# Side-chain requirements for a minibinder against Bresu_0148

A glycine, set between a proline and an alanine at the start of a loop, is the most distinctive residue of the site considered here on the UPF0235 protein Bresu_0148 from Pseudomonadota. Having no side chain, it leaves its backbone open to approach. An 85-residue minibinder faces this site with its first helix and third strand. All structures and binding effects described here are computed, and none has been measured experimentally.

Target sequence: MARLPVRLTPGASTDRIDGWDADPEGRPVLKVRVRARPVEGEANAALILLLAKALGVPRSTVSLARGGQSRLKMIEVEGLDDAGLRARLTDL

Starting binder sequence: DNNYYYFAEIIFDRKKGIGTLKLYLVKNGKTTLINEYKRKFKAKDKKGELPERFEVKKSKGEDYDDVIDKALDYFDKIIEELENQ

Structure prediction before any mutation:
């Protein structure tokens, strides 16, 4: 089970994985934008779909582990370890 | 060009426990709502003040999506501060 921290920008002009950034503590976070409106259910669904396609994995293996009240999301991907996840993101 | 700006308005509904961010573009004297974001917050003992308005500055090299991102970051920060009182 790989875990992927994401900072989501909903209501954007396009669906895109922007690349890696750092949180204030210097920990890596993947910046992602989606066109879906900033309604939690719509943006979360769009995020999951975008990541599944980008990673080349079935949608059913990608889930939202924690969204909190901020735009920081924790995504889990079944069938991958962290090394496998990182390798697939590098191919982007 | 340089004769436009963005501002945001934050509205709290304590009864429903919902905060709303509205993002506006002002250009040539016209105000257009361009994005709206709603977020649940802890309603108990939450002080319902007047809507807060603030300008969202677009730095050189930033795009429209960066303006959205900055407005949402500020909105989330305000909610977090209010919930931690």

Each step mutates the incumbent, the best design so far, and is compared with it. Residues belong to the binder unless identified as the target's.

## The acidic helix face and the third strand

The first step combines D69N and D76E on the helix. D69 hydrogen-bonds to target T9 and forms a salt bridge with target R71, which D76 only grazes. It would seem that the pair leaves predicted affinity lower. No reliable bound arrangement emerges, so contacts cannot explain the result, although removing a negative charge beside an arginine may contribute.

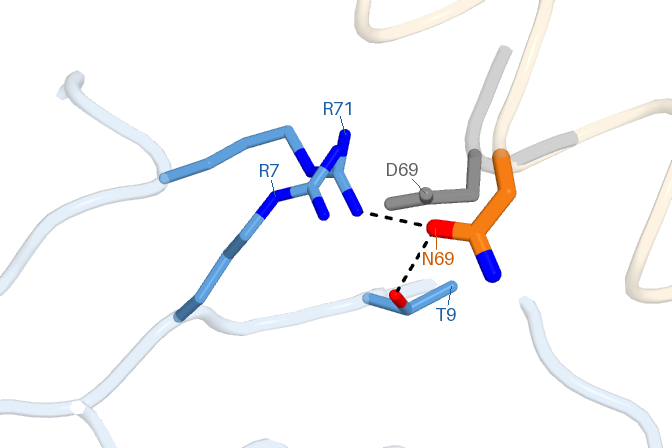
D69N beside target R7, T9 and R71, with the old side chain in gray, the new one in orange and target residues in blue. These views use one predicted model apiece and draw its polar contacts as dashes; the text counts only contacts that most of the models share.

Step 2 makes N35F on the strand, where the asparagine rests against target P38. This variant will presumably show stronger binding than the incumbent, and on that prediction replaces it. F35 lies against target G11, while Y37 gains contact with target R71, and I68 with target T9 and A12. A flat ring plausibly suits the exposed glycine backbone.

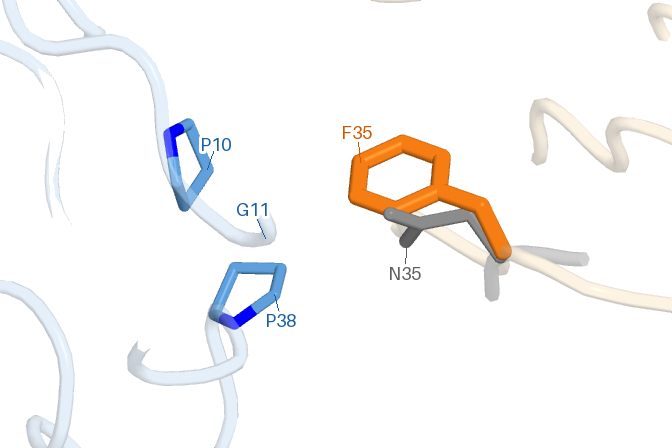
N35F with target P10, G11 and P38.

Step 3 introduces E36I, I68L and E80L. E36 brushes target P38, I68 sits against target T9 and A12, and E80 has no persistent partner. Due to these mutations, the modelled interaction is reinforced, and all three are carried forward. L68 keeps the same partners, I36 and L80 merely skim target P38 and P24 respectively, and F35 gains target P10, though D69 loses its hydrogen bond to target T9. A better fit around the loop may be responsible, but this step isolates no single mutation.

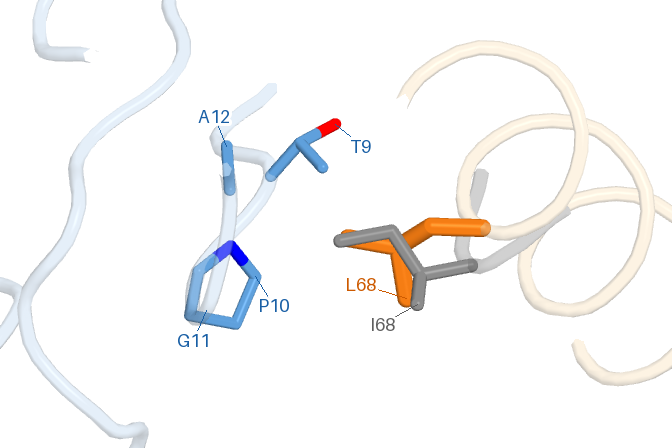
I68L with target T9, P10, G11 and A12.

## Around the target's glycine loop

Step 4 combines I36E, P51K and L68I. I36 grazes target P38, P51 lies in a loop without lasting target contact, and L68 meets target T9 and A12. In this variant, predicted recognition of the target is poorer than in the incumbent. Positions 36 and 51 gain no partners, I68 makes only glancing contact, and Y64 loses its hold on target G11 and A12. New polar contacts from D69 apparently do not compensate.

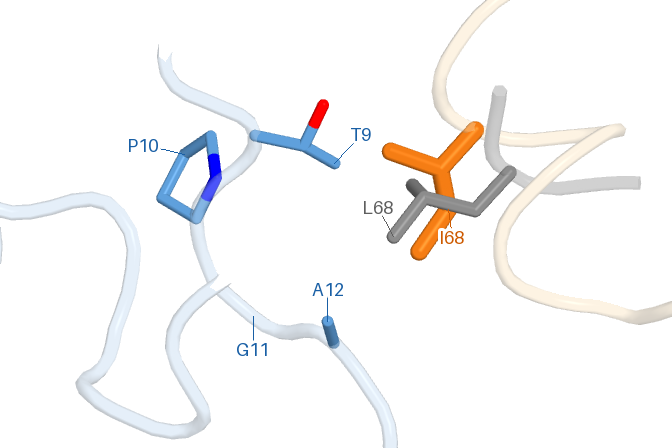
L68I alongside target T9, P10, G11 and A12.

Step 5 makes R39Q, Y64I and L68I. On the strand, R39 lies against target S70. On the helix, Y64 hydrogen-bonds to the backbone of target G11 and touches target A12, while L68 covers target T9 and A12. Given these mutations, the model would expect greatly diminished binding. The binder cannot be placed with confidence, and the loss cannot be apportioned among the three.

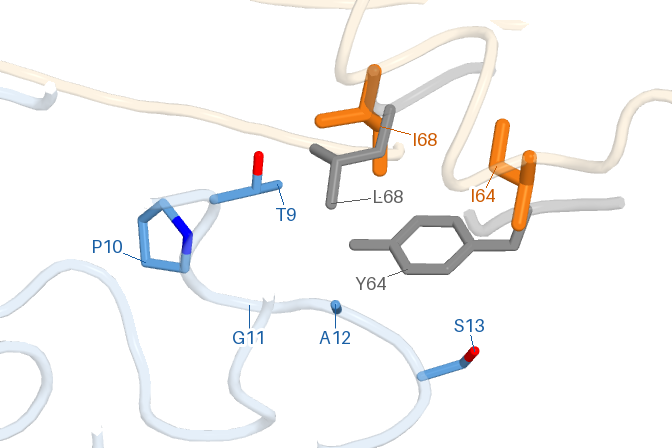
L68I and Y64I with target T9, P10, G11, A12 and S13.

Step 6 is D65A alone. This helix aspartate hydrogen-bonds to both the backbone and side chain of target S13 and pairs with target R33. The variant should, by prediction, bind far less tightly than the incumbent. No dependable complex is obtained. Alanine offers neither charge nor side-chain hydrogen bonding, so the mutation probably removes a polar anchor.

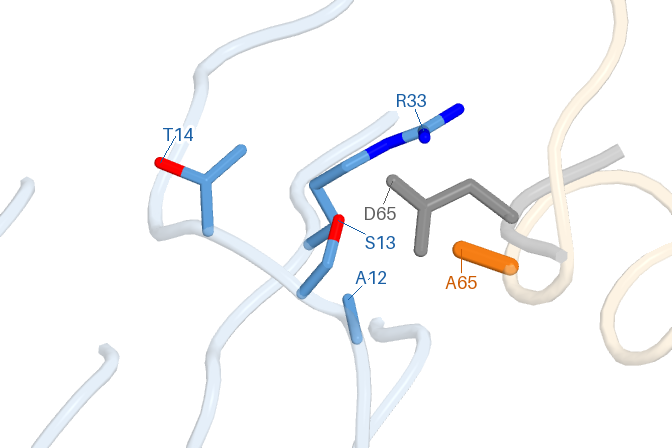
D65A with target A12, S13, T14 and R33.

Step 7 makes Y64V, replacing the tyrosine that engages the backbone of target G11 and leans on target A12. It would seem that Y64V leaves computed affinity much lower. The bound geometry is uncertain, but valine is short and has no hydroxyl, so it presumably cannot reach or hydrogen-bond to the loop as tyrosine does.

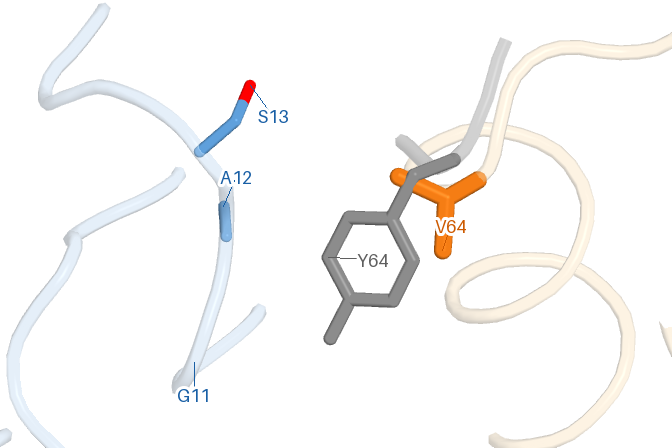
Y64V with target G11, A12 and S13.

Step 8 pairs F35N with D76E. F35 spans target P10, G11 and P38, and D76 now forms a salt bridge with target R71. The variant is expected to show much weaker binding than the incumbent. N35 retains only target P38, E76 touches target R71 without the salt bridge, and Y37 loses that arginine. Removal of the ring is a likely cause in light of step 2, though the longer acid may add to the cost.

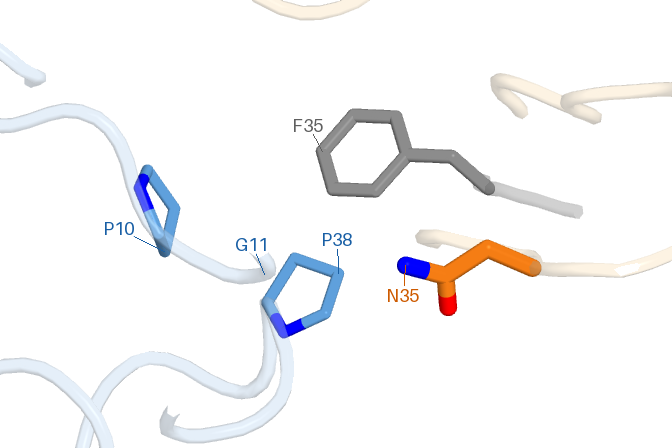
F35N with target P10, G11 and P38.

Step 9 introduces Y37Q, D65N and L72Y. Y37 contacts target P10, P38 and R71, D65 holds target S13 and R33, and L72 rests on target R71. Due to this combination, the predicted interaction is undermined. Q37 keeps only target P38, and N65 preserves the hydrogen bonds to target S13 but loses the salt bridge. Y72 extends to target T9 and P10, and D69 switches from target K31 to R33, yet these shifts seem not to repay the lost ring and charge.

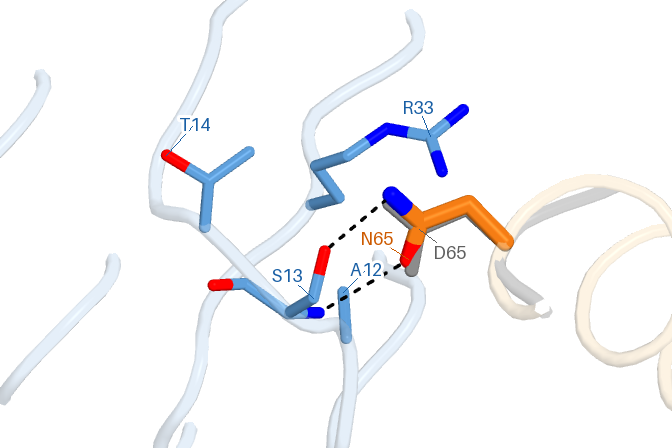
D65N with target A12, S13, T14 and R33.

## Along the strand and down the helix

Step 10 makes K40Y on the strand, where the lysine lies against target Q69. In this variant, modelled recognition is about equal to that of the incumbent, which stays. Y40 keeps the contact and adds a backbone hydrogen bond to the same glutamine, suggesting that an extra bond here need not bring a net benefit.

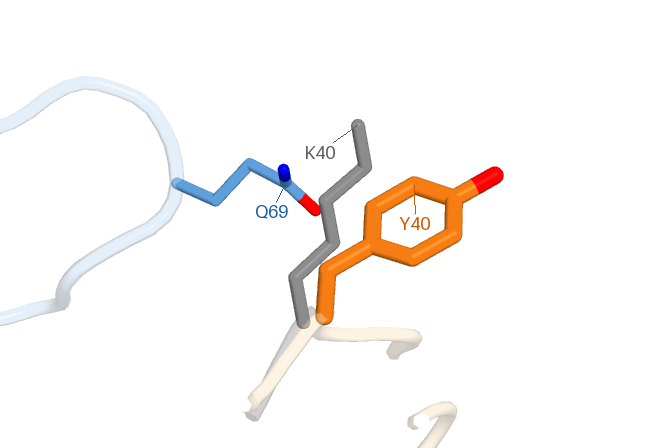
K40Y with target Q69.

Step 11 makes L68I alone, at the helix position that meets target T9 and A12. Given L68I, the model would expect diminished binding. I68 only skims target T9, P10 and G11, F35 loses target G11, and Y64 loses target G11 and A12. Isoleucine branches closer to the backbone than leucine, and that shape probably unsettles its neighbours on the loop. This supports a contribution from I68L in step 3.

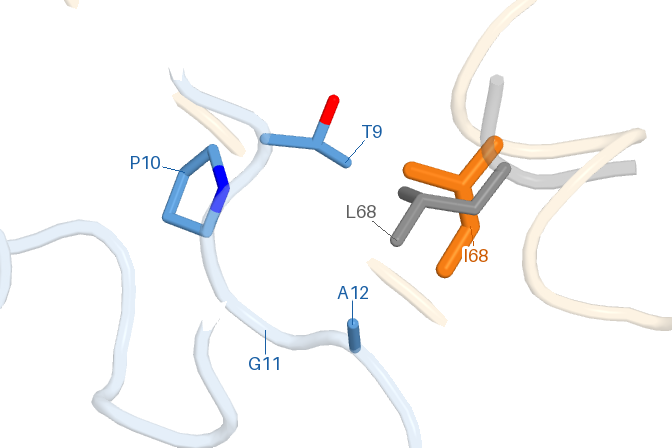
L68I near target T9, P10, G11 and A12.

Step 12 combines K58F and L80R. K58, on the fourth strand, has no stable target contact, and L80, late in the helix, brushes target P24. The variant should bind far more tightly than the incumbent, according to the prediction, and both mutations are kept. R80 settles against target P24, while F58 remains without a target partner. The long arginine may improve packing, and F58 may act within the binder, but the contacts scarcely explain so large a gain, and neither mutation is isolated.

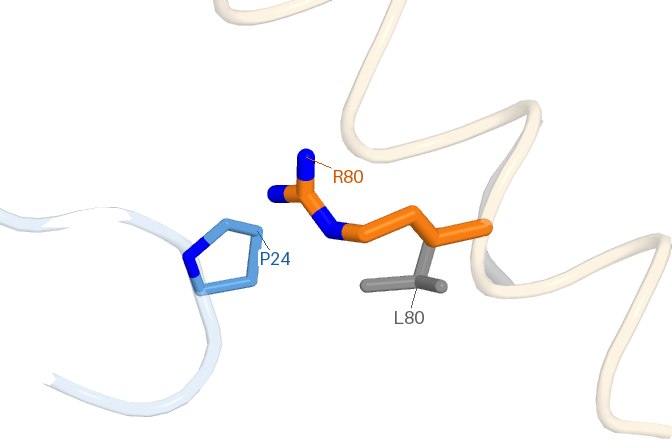
L80R with target P24.

Step 13 makes I36Q and L72A. I36 lightly touches target P38, and L72 lies along target R71. It would seem that the pair leaves predicted affinity lower. Q36 remains marginal, and A72 still meets target R71, adding a backbone hydrogen bond. However, F35 and Y37 both lose target P10, and Y37 trades target R71 for a hydrogen bond to the backbone of target Q69. The bulk of leucine may help position these rings.

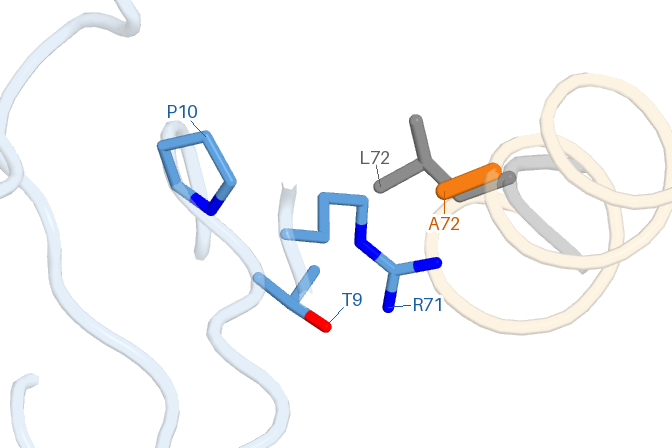
L72A with target T9, P10 and R71.

## Aromatic positions and the basic rim

Step 14 is F35W, enlarging the ring that covers target P10, G11 and P38. The variant will presumably show far weaker binding than the incumbent, as modelled. W35 touches only target P38, and Y37 also loses target P10. Since asparagine likewise fares worse here, the surface appears to suit a ring of phenylalanine's size and shape.

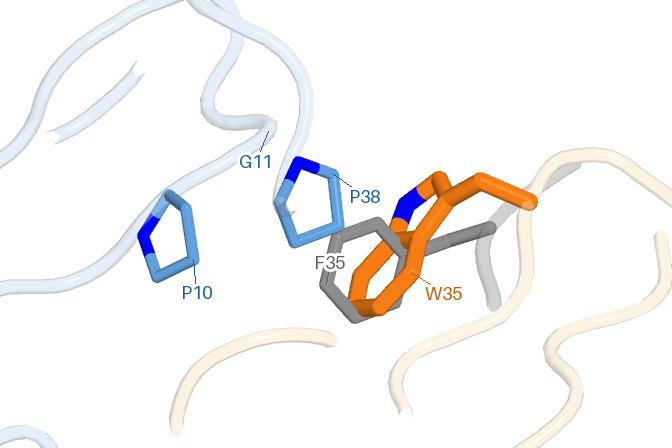
F35W with target P10, G11 and P38.

Step 15 joins Y64V and L68I, altering the residues that together engage target T9, G11 and A12. Due to these mutations, the computed interaction is severely undermined. V64 has no lasting target contact, I68 barely reaches the target, and F35 loses target P10 and P38. Nearby aspartates gain contacts, including a salt bridge from D66 to target R33, but these apparently cannot replace close packing on the loop.

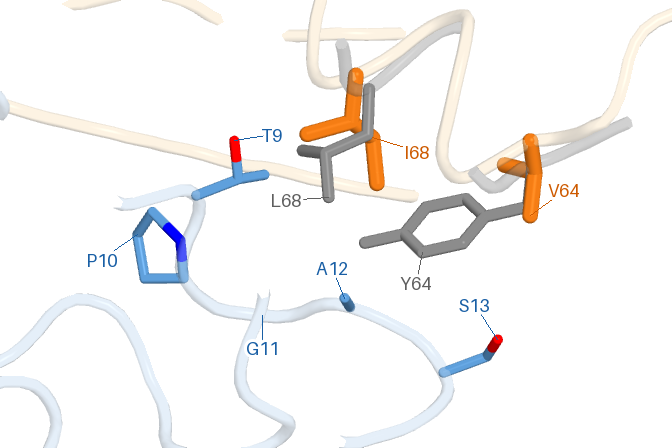
L68I and Y64V with target T9, P10, G11, A12 and S13.

Step 16 makes R39Q, where the arginine rests on target Q69 and S70. In this variant, predicted recognition is roughly equal to that of the incumbent, which is retained. Q39 only grazes the target and K40 loses target Q69, so this packing seems dispensable. The large loss in step 5 therefore more likely arises at positions 64 and 68.

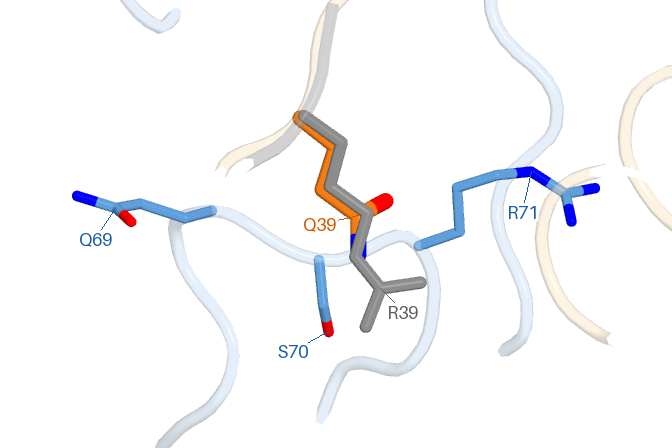
R39Q with target Q69, S70 and R71.

Step 17 pairs Y64I with R80K. Y64 engages target G11 and A12, and R80 lies against target P24. Given these mutations, the model would expect sharply diminished binding. K80 forms a salt bridge with target E25, but I64 makes no sustained target contact. Loss of the tyrosine fits the other results at position 64, although a cost from R80K cannot be excluded.

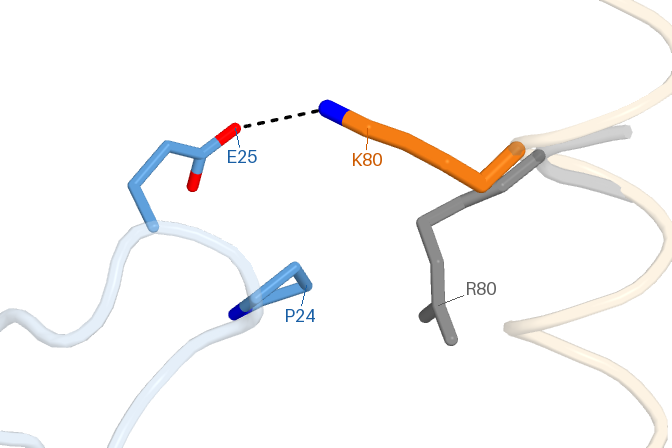
R80K with target P24 and E25.

## The interface as a whole

The best design is the incumbent from step 12, which is predicted to bind far better than the start. It differs from the starting sequence by N35F, E36I, K58F, I68L and E80R.

Final binder sequence: DNNYYYFAEIIFDRKKGIGTLKLYLVKNGKTTLIFIYKRKFKAKDKKGELPERFEVKFSKGEDYDDVLDKALDYFDKIIRELENQ

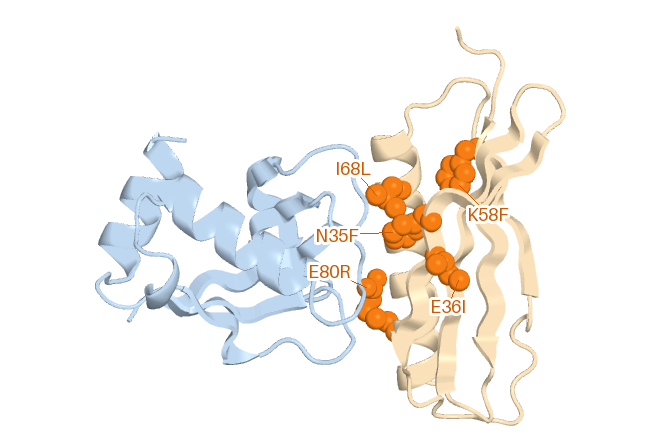
The final complex, with the target in pale blue, the binder in pale orange and side chains that differ from the start as orange spheres.

The predictions favor close, shape-specific packing around target T9 to A12. This calls for phenylalanine at 35, tyrosine at 64 to hydrogen-bond to the glycine backbone, and leucine at 68. Beside them, aspartate at 65 anchors target S13 and R33.

Less direct evidence, drawn from combined mutations, favors tyrosine at 37 and leucine at 72 against target R71, and arginine at 80 against target P24 together with phenylalanine at 58. The helix's acidic face complements the target's basic residues, with D69 pairing with target K31, and D73 and D76 with target R71. Positions 39 and 40 tolerate the replacements tried.

The predictions disfavor branched aliphatic residues in place of Y64, isoleucine at 68, alanine at 65, and either asparagine or tryptophan at 35. Extra hydrogen bonds or salt bridges elsewhere are not expected to make up for a poorer fit at the glycine loop.